Scientist: The target is a DUF386 domain-containing protein from Ancylomarina: MIIDKIENLNIYKNLSDRLAKGIEYINNSDFSKIDLGTYQIEGDDVFAMVQEYNTRKIEDCKLEGHSKYIDIQYLIAGEEHIGLTSKTNQELEVRNDEGDYAFYKGDSTLFKFDQAVFGIFFPDDLHMPCVGLNQISKVRKVVVKVRI

The starting antibody Fv, numbered sequentially along its heavy (H:) and light (L:) chains, is: VH: EVQLVESGAEVKKPGASVKVSCKASGYTFTGYSIHWVRQAPGQRLEWMGWILIFFNIIKYSQKFQDRVTITRDTSASTAYMELSSLRSEDTAIYYCARTEFLGSSELFRSNALAADYWGQGTLVTVSS VL: QSALTQPASVSGSPGQSITISCTGTSSDGVNFAAVSWFQQHPGKAPKLMLYDVSERASGVSSRFSGSKSGNTASLTISGLQAEDEADYYCSSFDFNLNWVFGGGTKLTVL

The two are predicted to dock like this:
């Protein structure tokens, strides 16, 4: 997993051509002018989801992973905590191949995300987004999906 | 303005098929899912299935999976639901509805259940 | 298979508050973090009132509020008005991505 300052996002373009296209989308977009929804960047190989939601209590959040796509996650507005852990031997709760997700039981380490940072989550990077520690707050987020 | 406009009412005989269309306008069609929900007279809402427009991935309700086919045409911004082997108990109003449900973990942190726009409904009457 | 249980009917007088419950009837994981509520008047399509348990849809009066506790979600209507007379449905997705509706509650305003 990669967590870094948004100013350093361009360093990671060299990891793959598809990641570079996702990173360019984030750099070149004015998200104040982009509505909620899904946006094609390169067919179904690279696409973006612009989302808005309220954070939840940790007991209402799920530890998840993806097997077909890498996530680039950036908070356009608001803040959340994301629980983070490497995939090892966690118990699988739910698997949905069509949705490219699975839910796992397990502990994670919370990290605060806001406009200053981004995350890149690979298939072995389990993450539990949407966590609000003290109170519910509204988040606006872009998630770029990059096919492996 | 966001709109979902369904095809007109239909009268069918038992054993026939019906195909209801749902034309979307006023938003990016591929950015959303379409759900099909029916309601027999005096009965509850009954989910039939969904389609992720962007991915062309479909899920059917276990009750309808043998008789229902959901498709889409992105060039026409239109979703379709076809129900085959019609019976009299299939007499109902058939609705389409959109959501931001994208078939991933978004279920648990997005407006996936906020079906904010519905079609006007299509009455299908099955009579001999 | 998952199910959501609602009372068949609820009644109240103008100005009163009423609550409609929505309870999971199985252990197969209806997501109560993401419950929605729909109002339906006769002959009309359902109208979204609440989503994400407690968020009001655009243009919905603050008289409508939502909450949850465990496997029970609640819709509360305060300051009851004649136009609130309708059918009300709760819904959620289960963890298998099925859209699950409650059986509906008929609200009568006396």
């Amino acid at each position: 997993m990669i967590i870094d300052k948004i100013e350093n996002l361009n360093i990671y373009k060299n990891l793959s051509d598809r990641l570079a296209k996702g990173i360019e989308y984030i750099n070149n977009s004015d998200f104040s002018k982009i509505d909620l929804g899904t946006y094609q960047i390169e067919g179904d190989d690279v696409f973006a989801m612009v989302q808005e939601y309220n954070t939840r209590k940790i007991e209402d959040c799920k530890l998840e992973g993806h097997s077909k796509y890498i996530d680039i996650q950036y908070l356009i507005a608001g803040e959340e905590h994301i629980g983070l852990t490497s995939k090892t031997n966690q118990e699988l709760e739910v698997r949905n191949d069509e949705g490219d997700y699975a839910f796992y039981k397990g502990d994670s380490t919370l990290f605060k995300f806001d406009q200053a940072v981004f995350g890149i989550f690979f298939p072995d990077d389990l993450h539990m987004p949407c966590v609000g520690l003290n109170q519910i707050s509204k988040v606006r987020k872009v998630v770029v999906k990059v096919r492996i | 303005e966001v709109q979902l406009v369904e095809s007109g009412a239909e009268v069918k005989k038992p054993g026939a098929s019906v195909k209801v269309s749902c034309k979307a306008s006023g938003y990016t069609f591929t950015g959303y899912s379409i759900h099909w929900v029916r309601q027999a007279p005096g009965q509850r809402l009954e989910w039939m299935g969904w389609i992720l427009i962007f991915f062309n991935i479909i899920k059917y309700s276990q009750k309808f999976q043998d008789r229902v086919t959901i498709t889409r045409d992105t060039s026409a911004s239109t979703a379709y639901m076809e129900l085959s082997s019609l019976r009299s108990e299939d007499t109902a109003i058939y609705y389409c509805a959109r959501t931001e449900f994208l078939g991933s973990s978004e279920l648990f942190r997005s407006n996936a259940l906020a079906a904010d726009y519905w079609g006007q409904g299509t009455l299908v009457t099955v009579s001999s | 298979q998952s199910a959501l249980t609602q009372p068949a009917s609820v009644s109240g007088s103008p100005g009163q508050s009423i609550t409609i419950s929505c309870t999971g009837t199985s252990s197969d994981g209806v997501n109560f973090a993401a419950v929605s509520w729909f109002q339906q008047h006769p002959g009309k399509a359902p109208k979204l009132m609440l989503y994400d348990v407690s968020e009001r849809a655009s243009g919905v009066s603050s008289r409508f509020s939502g909450s949850k506790s465990g496997n029970t979600a609640s819709l509360t209507i305060s300051g009851l008005q004649a136009e609130d007379e309708a059918d009300y449905y709760c819904s959620s997705f289960d963890f298998n991505l099925n859209w699950v509706f409650g059986g509906g509650t008929k609200l009568t305003v006396l």

Colleague: Every structure and every effect on binding here is a computed prediction, not a measurement.

Scientist: Give me a call on H:Glu106→Gly: keep, cut, or indifferent?

Colleague: Cut; predicted binding worsens. This CDR-H3 glutamate rests against the target's Gln51. With glycine, the complex has no reliable pose, so the new contacts are unknown.

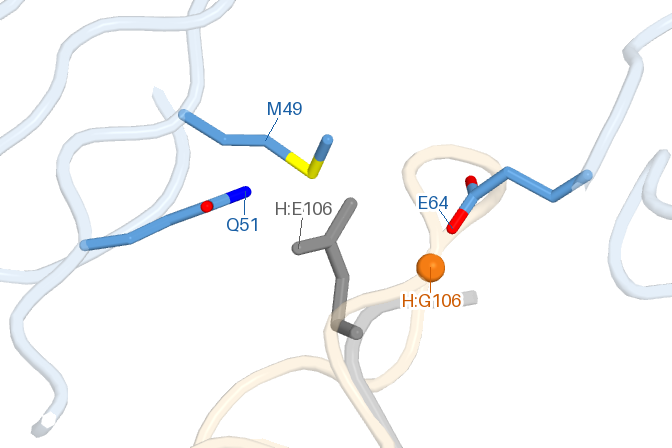
H:Glu106→Gly near Met49, Gln51 and Glu64, with the old side chain gray, the new residue orange and target residues blue. Each close-up shows one of several predicted models, with close polar atoms joined by dashes; some don't hold up in repeat predictions, and the text doesn't count them.

Scientist: Is binding stronger or weaker with H:Ser104→Gly?

Colleague: Stronger, by prediction, so this becomes the reference. The CDR-H3 serine only grazes the target's Met49, Gly99 and Tyr101, and glycine still brushes the latter two. Elsewhere, H:Phe55 gains contact with target Asp44. The loop may settle differently, but the cause is unclear.

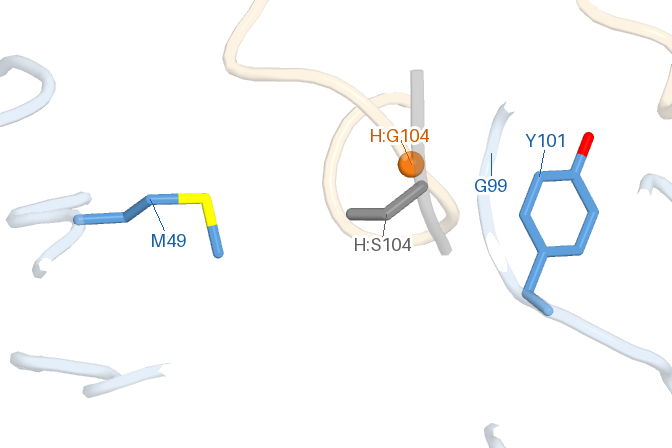
H:Ser104→Gly beside target Met49, Gly99 and Tyr101.

Scientist: How would L:Phe32→Ile fare?

Colleague: Likely worse than the reference. Neither side chain at this CDR-L1 position touches the target consistently, so contacts don't explain the loss.

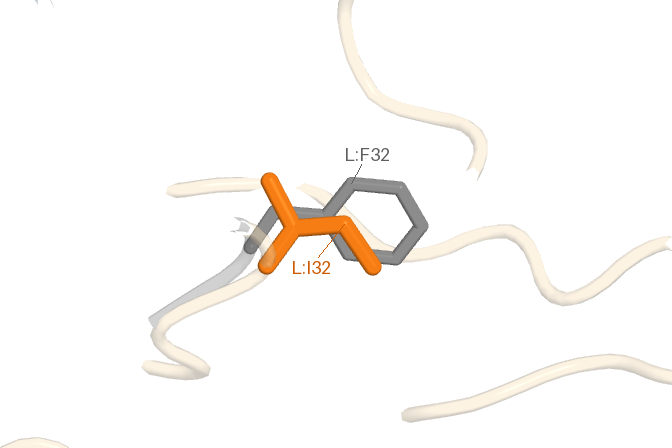
L:Phe32→Ile, with no target residue close enough to draw.

Scientist: What would you expect from H:Ser105→Gly?

Colleague: Expect weaker binding. This CDR-H3 serine hydrogen-bonds to target Glu64 and nestles against Tyr101 and Phe103. Glycine, lacking the hydroxyl, only skims them. Contacts also disappear between H:Phe55 and Asp44, H:Arg109 and Cys130, and L:Asp52 and Asn54.

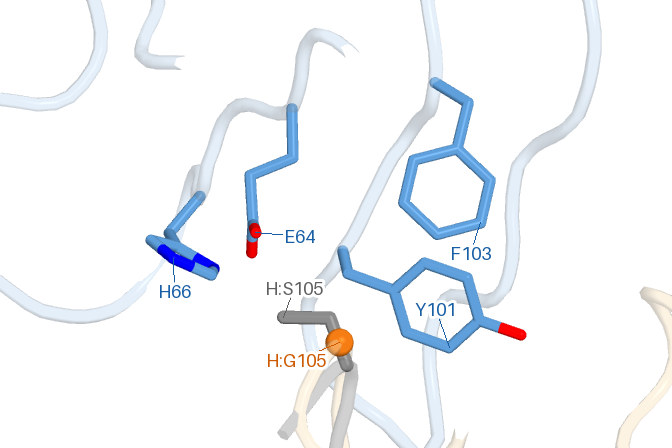
H:Ser105→Gly among target Glu64, His66, Tyr101 and Phe103.

Scientist: Keep or cut H:Glu106→Gly on the current reference?

Colleague: Cut; modelled binding worsens. Packing on target Gln51 fades to a graze. H:Phe101 replaces H:Leu102 against Met49, H:Gly104 forms a backbone hydrogen bond with Gly99, and H:Leu107 meets Tyr101, but H:Ser105 loses its packing on Tyr101 and Phe103. The glutamate seems to help position the loop.

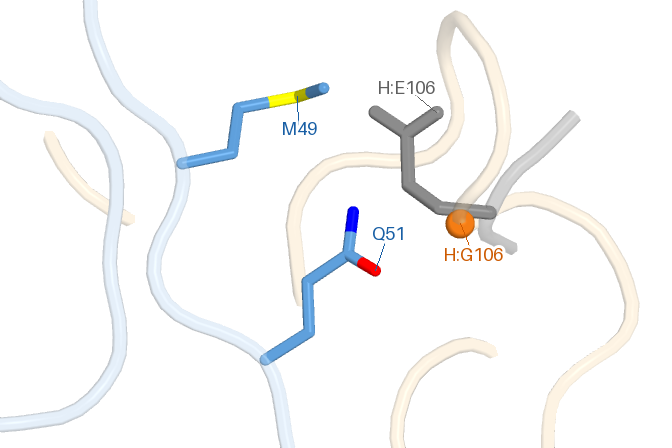
H:Glu106→Gly beside target Met49 and Gln51.

Scientist: Stronger or weaker with H:Leu107→Ser?

Colleague: Predicted stronger, and it joins H:Gly104 in the reference. Neither residue at this CDR-H3 position holds a steady target contact, while L:Asp52 loses its hydrogen bond to Asn54 and L:Leu97 its packing on Tyr101. A polar residue may suit this spot, though the contacts offer no explanation.

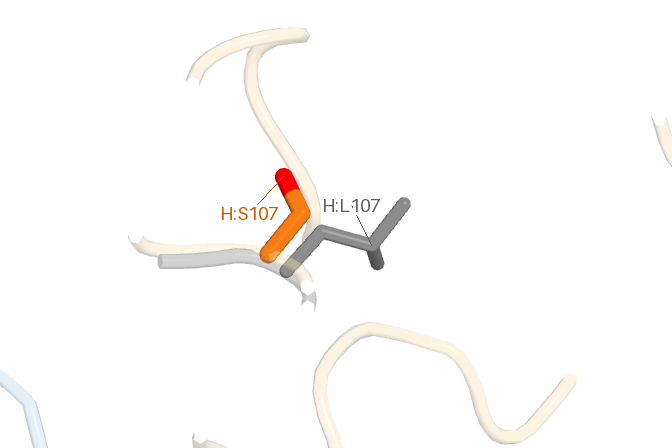
H:Leu107→Ser, with no target residue within drawing range.

Scientist: Were the binder to carry H:Arg109→Phe, how would it fare?

Colleague: Likely far worse than the reference. This CDR-H3 arginine lies along target Tyr53, Pro129 and Cys130 and forms a salt bridge with Glu64. The variant has no dependable pose. Phenylalanine offers bulk without charge, which probably cannot satisfy this site.

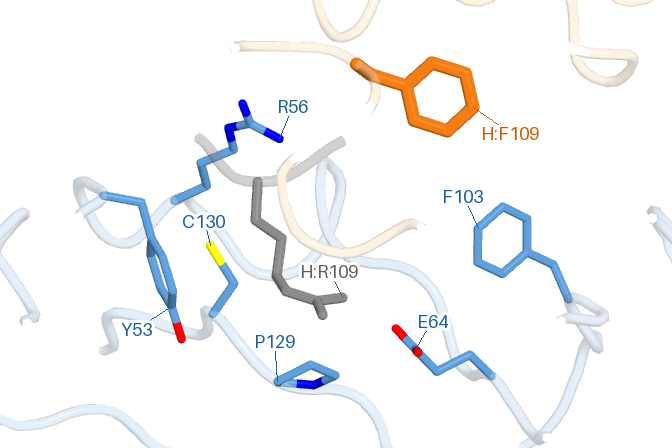
H:Arg109→Phe laid onto the reference pose, near target Tyr53, Arg56, Glu64, Pro129 and Cys130.

Scientist: What do you expect from H:Ser105→Gly now that H:Ser107 is present?

Colleague: Weaker binding, probably. Again the hydrogen bond to target Glu64 goes, and packing on Tyr101 and Phe103 dwindles. L:Leu97 regains Tyr101, apparently without compensating. A small hydroxyl side chain seems well matched to an acid flanked by rings.

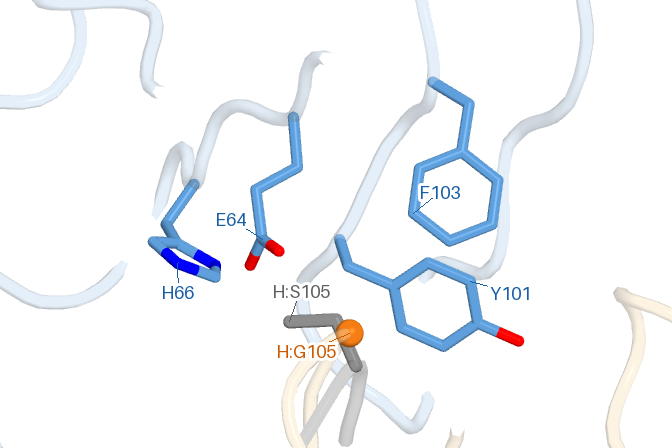
H:Ser105→Gly with target Glu64, His66, Tyr101 and Phe103.

Scientist: Your call on H:Phe55→Tyr?

Colleague: Indifferent; predicted binding is about flat, so phenylalanine stays. Both rings at this CDR-H2 position press against target Asp44 and Phe47. Tyrosine also reaches Thr38, with no evident benefit.

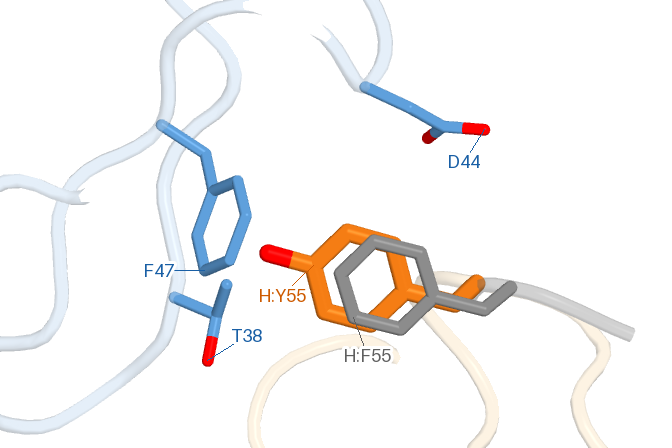
H:Phe55→Tyr against target Thr38, Asp44 and Phe47.

Scientist: Which way does binding go with L:Phe95→Met?

Colleague: Much weaker, in the prediction. The CDR-L3 phenylalanine packs against target Lys62, Val94 and Phe103, with a backbone hydrogen bond to Tyr101. Methionine retains all of these except Lys62. A broad, rigid ring presumably fills this space better than a flexible chain.

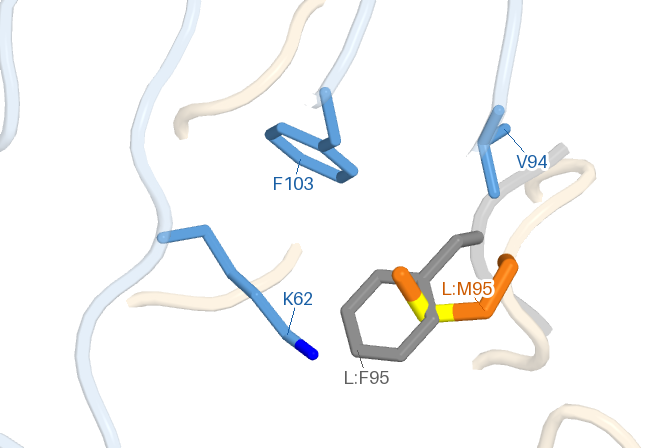
L:Phe95→Met among target Lys62, Val94 and Phe103.

Scientist: How would H:Arg109→Pro compare?

Colleague: Likely far worse than the reference. Proline merely brushes target Tyr53 and Arg56, giving up the Glu64 salt bridge and the packing. Its neighbours suffer too: H:Ser105 loses packing on Phe103, H:Glu106 on Met49, and H:Phe108 on Tyr101. Contacts gained by H:Ile57, L:Asp52 and L:Leu97 don't appear to offset that.

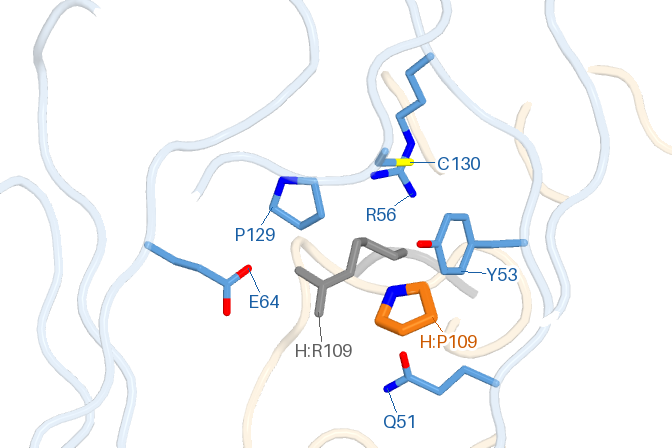
H:Arg109→Pro near target Tyr53, Arg56, Glu64, Pro129 and Cys130.

Scientist: What would you expect if H:Lys59→Ser were applied?

Colleague: Expect much weaker binding. Neither residue at this CDR-H2 position makes a lasting target contact. H:Arg109 loses Cys130, while H:Asn111 gains a hydrogen bond to the Glu52 backbone and L:Leu97 picks up Tyr101. Those shifts hardly account for so large a drop.

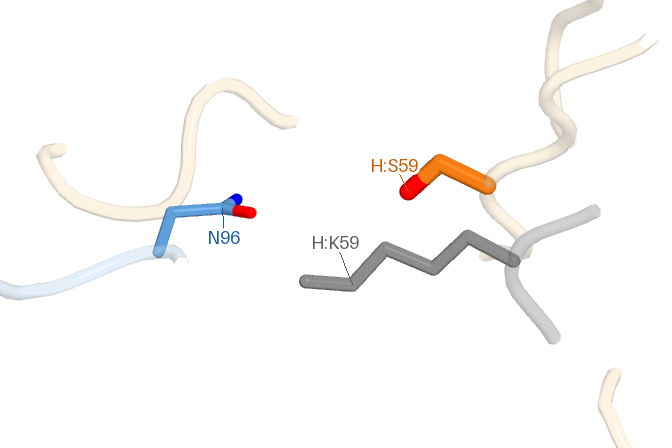
H:Lys59→Ser near target Asn96.

Scientist: Keep, cut, or indifferent on H:Phe54→Ile?

Colleague: Keep; computed binding improves, making this the new reference. The CDR-H2 phenylalanine sits on target Thr38 and Gln40. Isoleucine holds both and adds Tyr39 between them, so its compact, branched shape may fit this strand more closely.

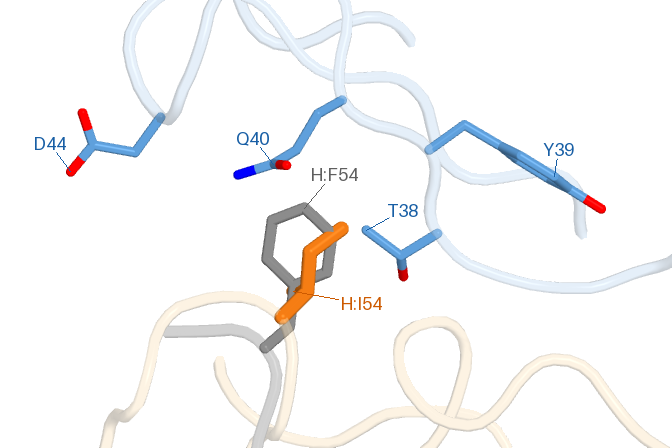
H:Phe54→Ile beside target Thr38, Tyr39, Gln40 and Asp44.

Scientist: With H:Ile54 in place, is H:Arg109→Pro stronger or weaker?

Colleague: Predicted far weaker, and this time no trustworthy pose emerges. Proline has neither the charge to pair with target Glu64 nor arginine's reach along Tyr53, Pro129 and Cys130, and it may also distort the loop.

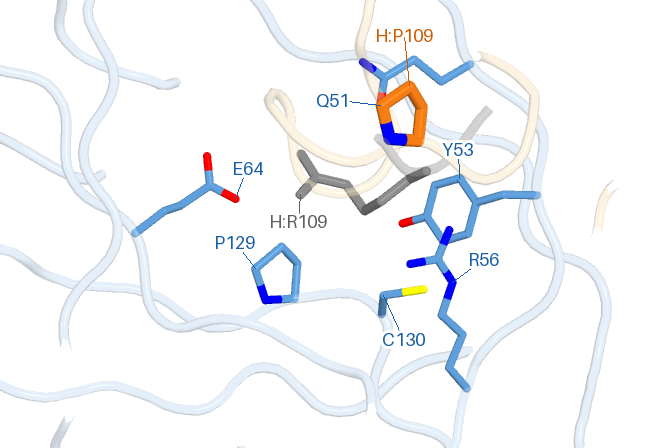
H:Arg109→Pro with target Tyr53, Arg56, Glu64, Pro129 and Cys130.

Scientist: How would H:Glu106→Gly fare against this reference?

Colleague: Likely far worse. Here the glutamate packs on target Met49 and Gln51, makes a backbone hydrogen bond with Gln51, and forms a salt bridge with Lys145. Glycine just skims Glu64 and His66. The acid does lie near the like charges of Glu64 and Asp71, but its favorable contacts seem to outweigh any repulsion.

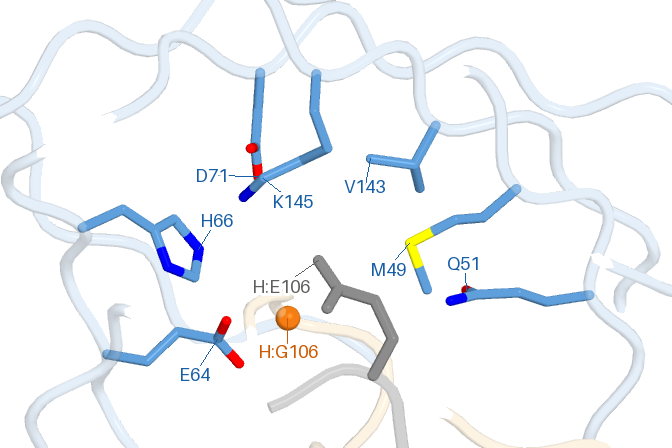
H:Glu106→Gly near target Met49, Gln51, Glu64, His66, Asp71 and Lys145.

Scientist: What do you expect from H:Gly104→Trp?

Colleague: Expect roughly unchanged binding, so glycine stays. Where glycine grazes target Gly99 and Tyr101, tryptophan packs against Phe47, Met49 and Gly99, and H:Phe101 gains Gly37. There is apparently room for bulk, but the added contact brings no clear reward.

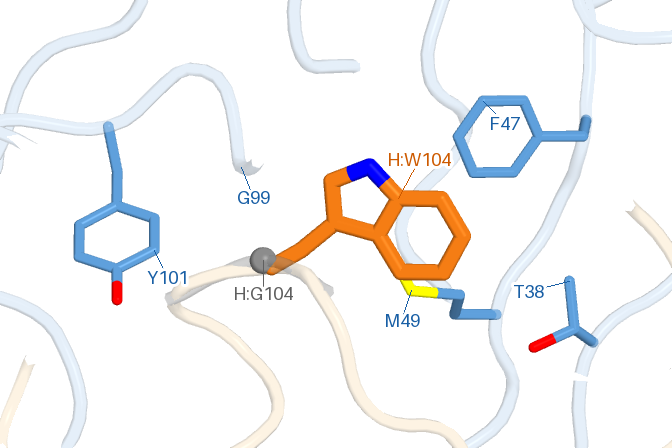
H:Gly104→Trp among target Thr38, Phe47, Met49, Gly99 and Tyr101.

Scientist: And your call on H:Arg109→Phe in this background?

Colleague: Cut; predicted binding falls sharply. The Glu64 salt bridge and arginine's packing vanish, and phenylalanine finds no stable target contact. H:Ser105 also loses Tyr101, and H:Glu106 loses Met49 and its hydrogen bond with Gln51. This suggests the arginine anchors the surrounding loop.

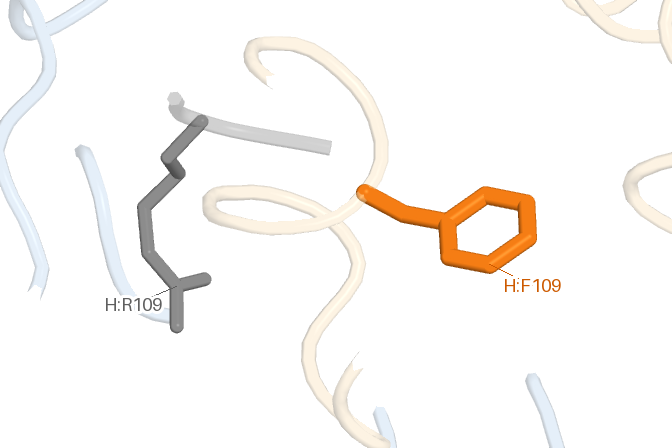
H:Arg109→Phe with the reference binder laid onto the new pose and no target residue close enough to draw.

Scientist: Which design comes out best overall?

Colleague: The one carrying H:Ser104→Gly, H:Leu107→Ser and H:Phe54→Ile. It is predicted to bind far better than the start, with a confidently modelled interface: VH: EVQLVESGAEVKKPGASVKVSCKASGYTFTGYSIHWVRQAPGQRLEWMGWILIIFNIIKYSQKFQDRVTITRDTSASTAYMELSSLRSEDTAIYYCARTEFLGGSESFRSNALAADYWGQGTLVTVSS VL: QSALTQPASVSGSPGQSITISCTGTSSDGVNFAAVSWFQQHPGKAPKLMLYDVSERASGVSSRFSGSKSGNTASLTISGLQAEDEADYYCSSFDFNLNWVFGGGTKLTVL

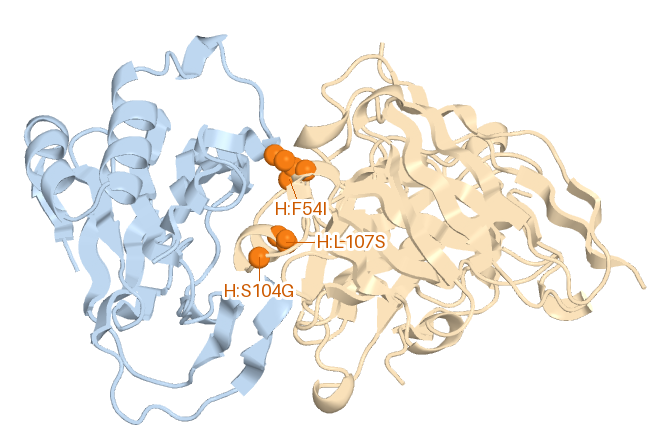
The final complex, with the target pale blue, the binder pale orange and side chains that differ from the start as orange spheres.

Scientist: So what does this target want from a binder?

Colleague: The predictions favor a polar core in CDR-H3. H:Arg109 supplies a long, positive side chain for target Glu64, H:Ser105 a small hydroxyl for the same acid, and H:Glu106 a negative charge for Lys145 along with packing on Met49 and Gln51.

Around that core, they favor an aromatic ring at L:95 against Lys62, Val94 and Phe103, isoleucine at H:54 along Thr38 to Gln40, and either phenylalanine or tyrosine at H:55 against Phe47. Glycine and tryptophan do about equally well at H:104, and serine is preferred to leucine at H:107. The model also shows salt bridges from L:Asp52 to Arg56 and L:Lys68 to Asp60, though no round mutates those residues.

The predictions argue against glycine at H:105 or H:106, phenylalanine or proline at H:109, and methionine at L:95. Also avoid assuming that a residue without steady target contact is free to change: replacing L:Phe32 with isoleucine weakens predicted binding, and replacing H:Lys59 with serine weakens it greatly.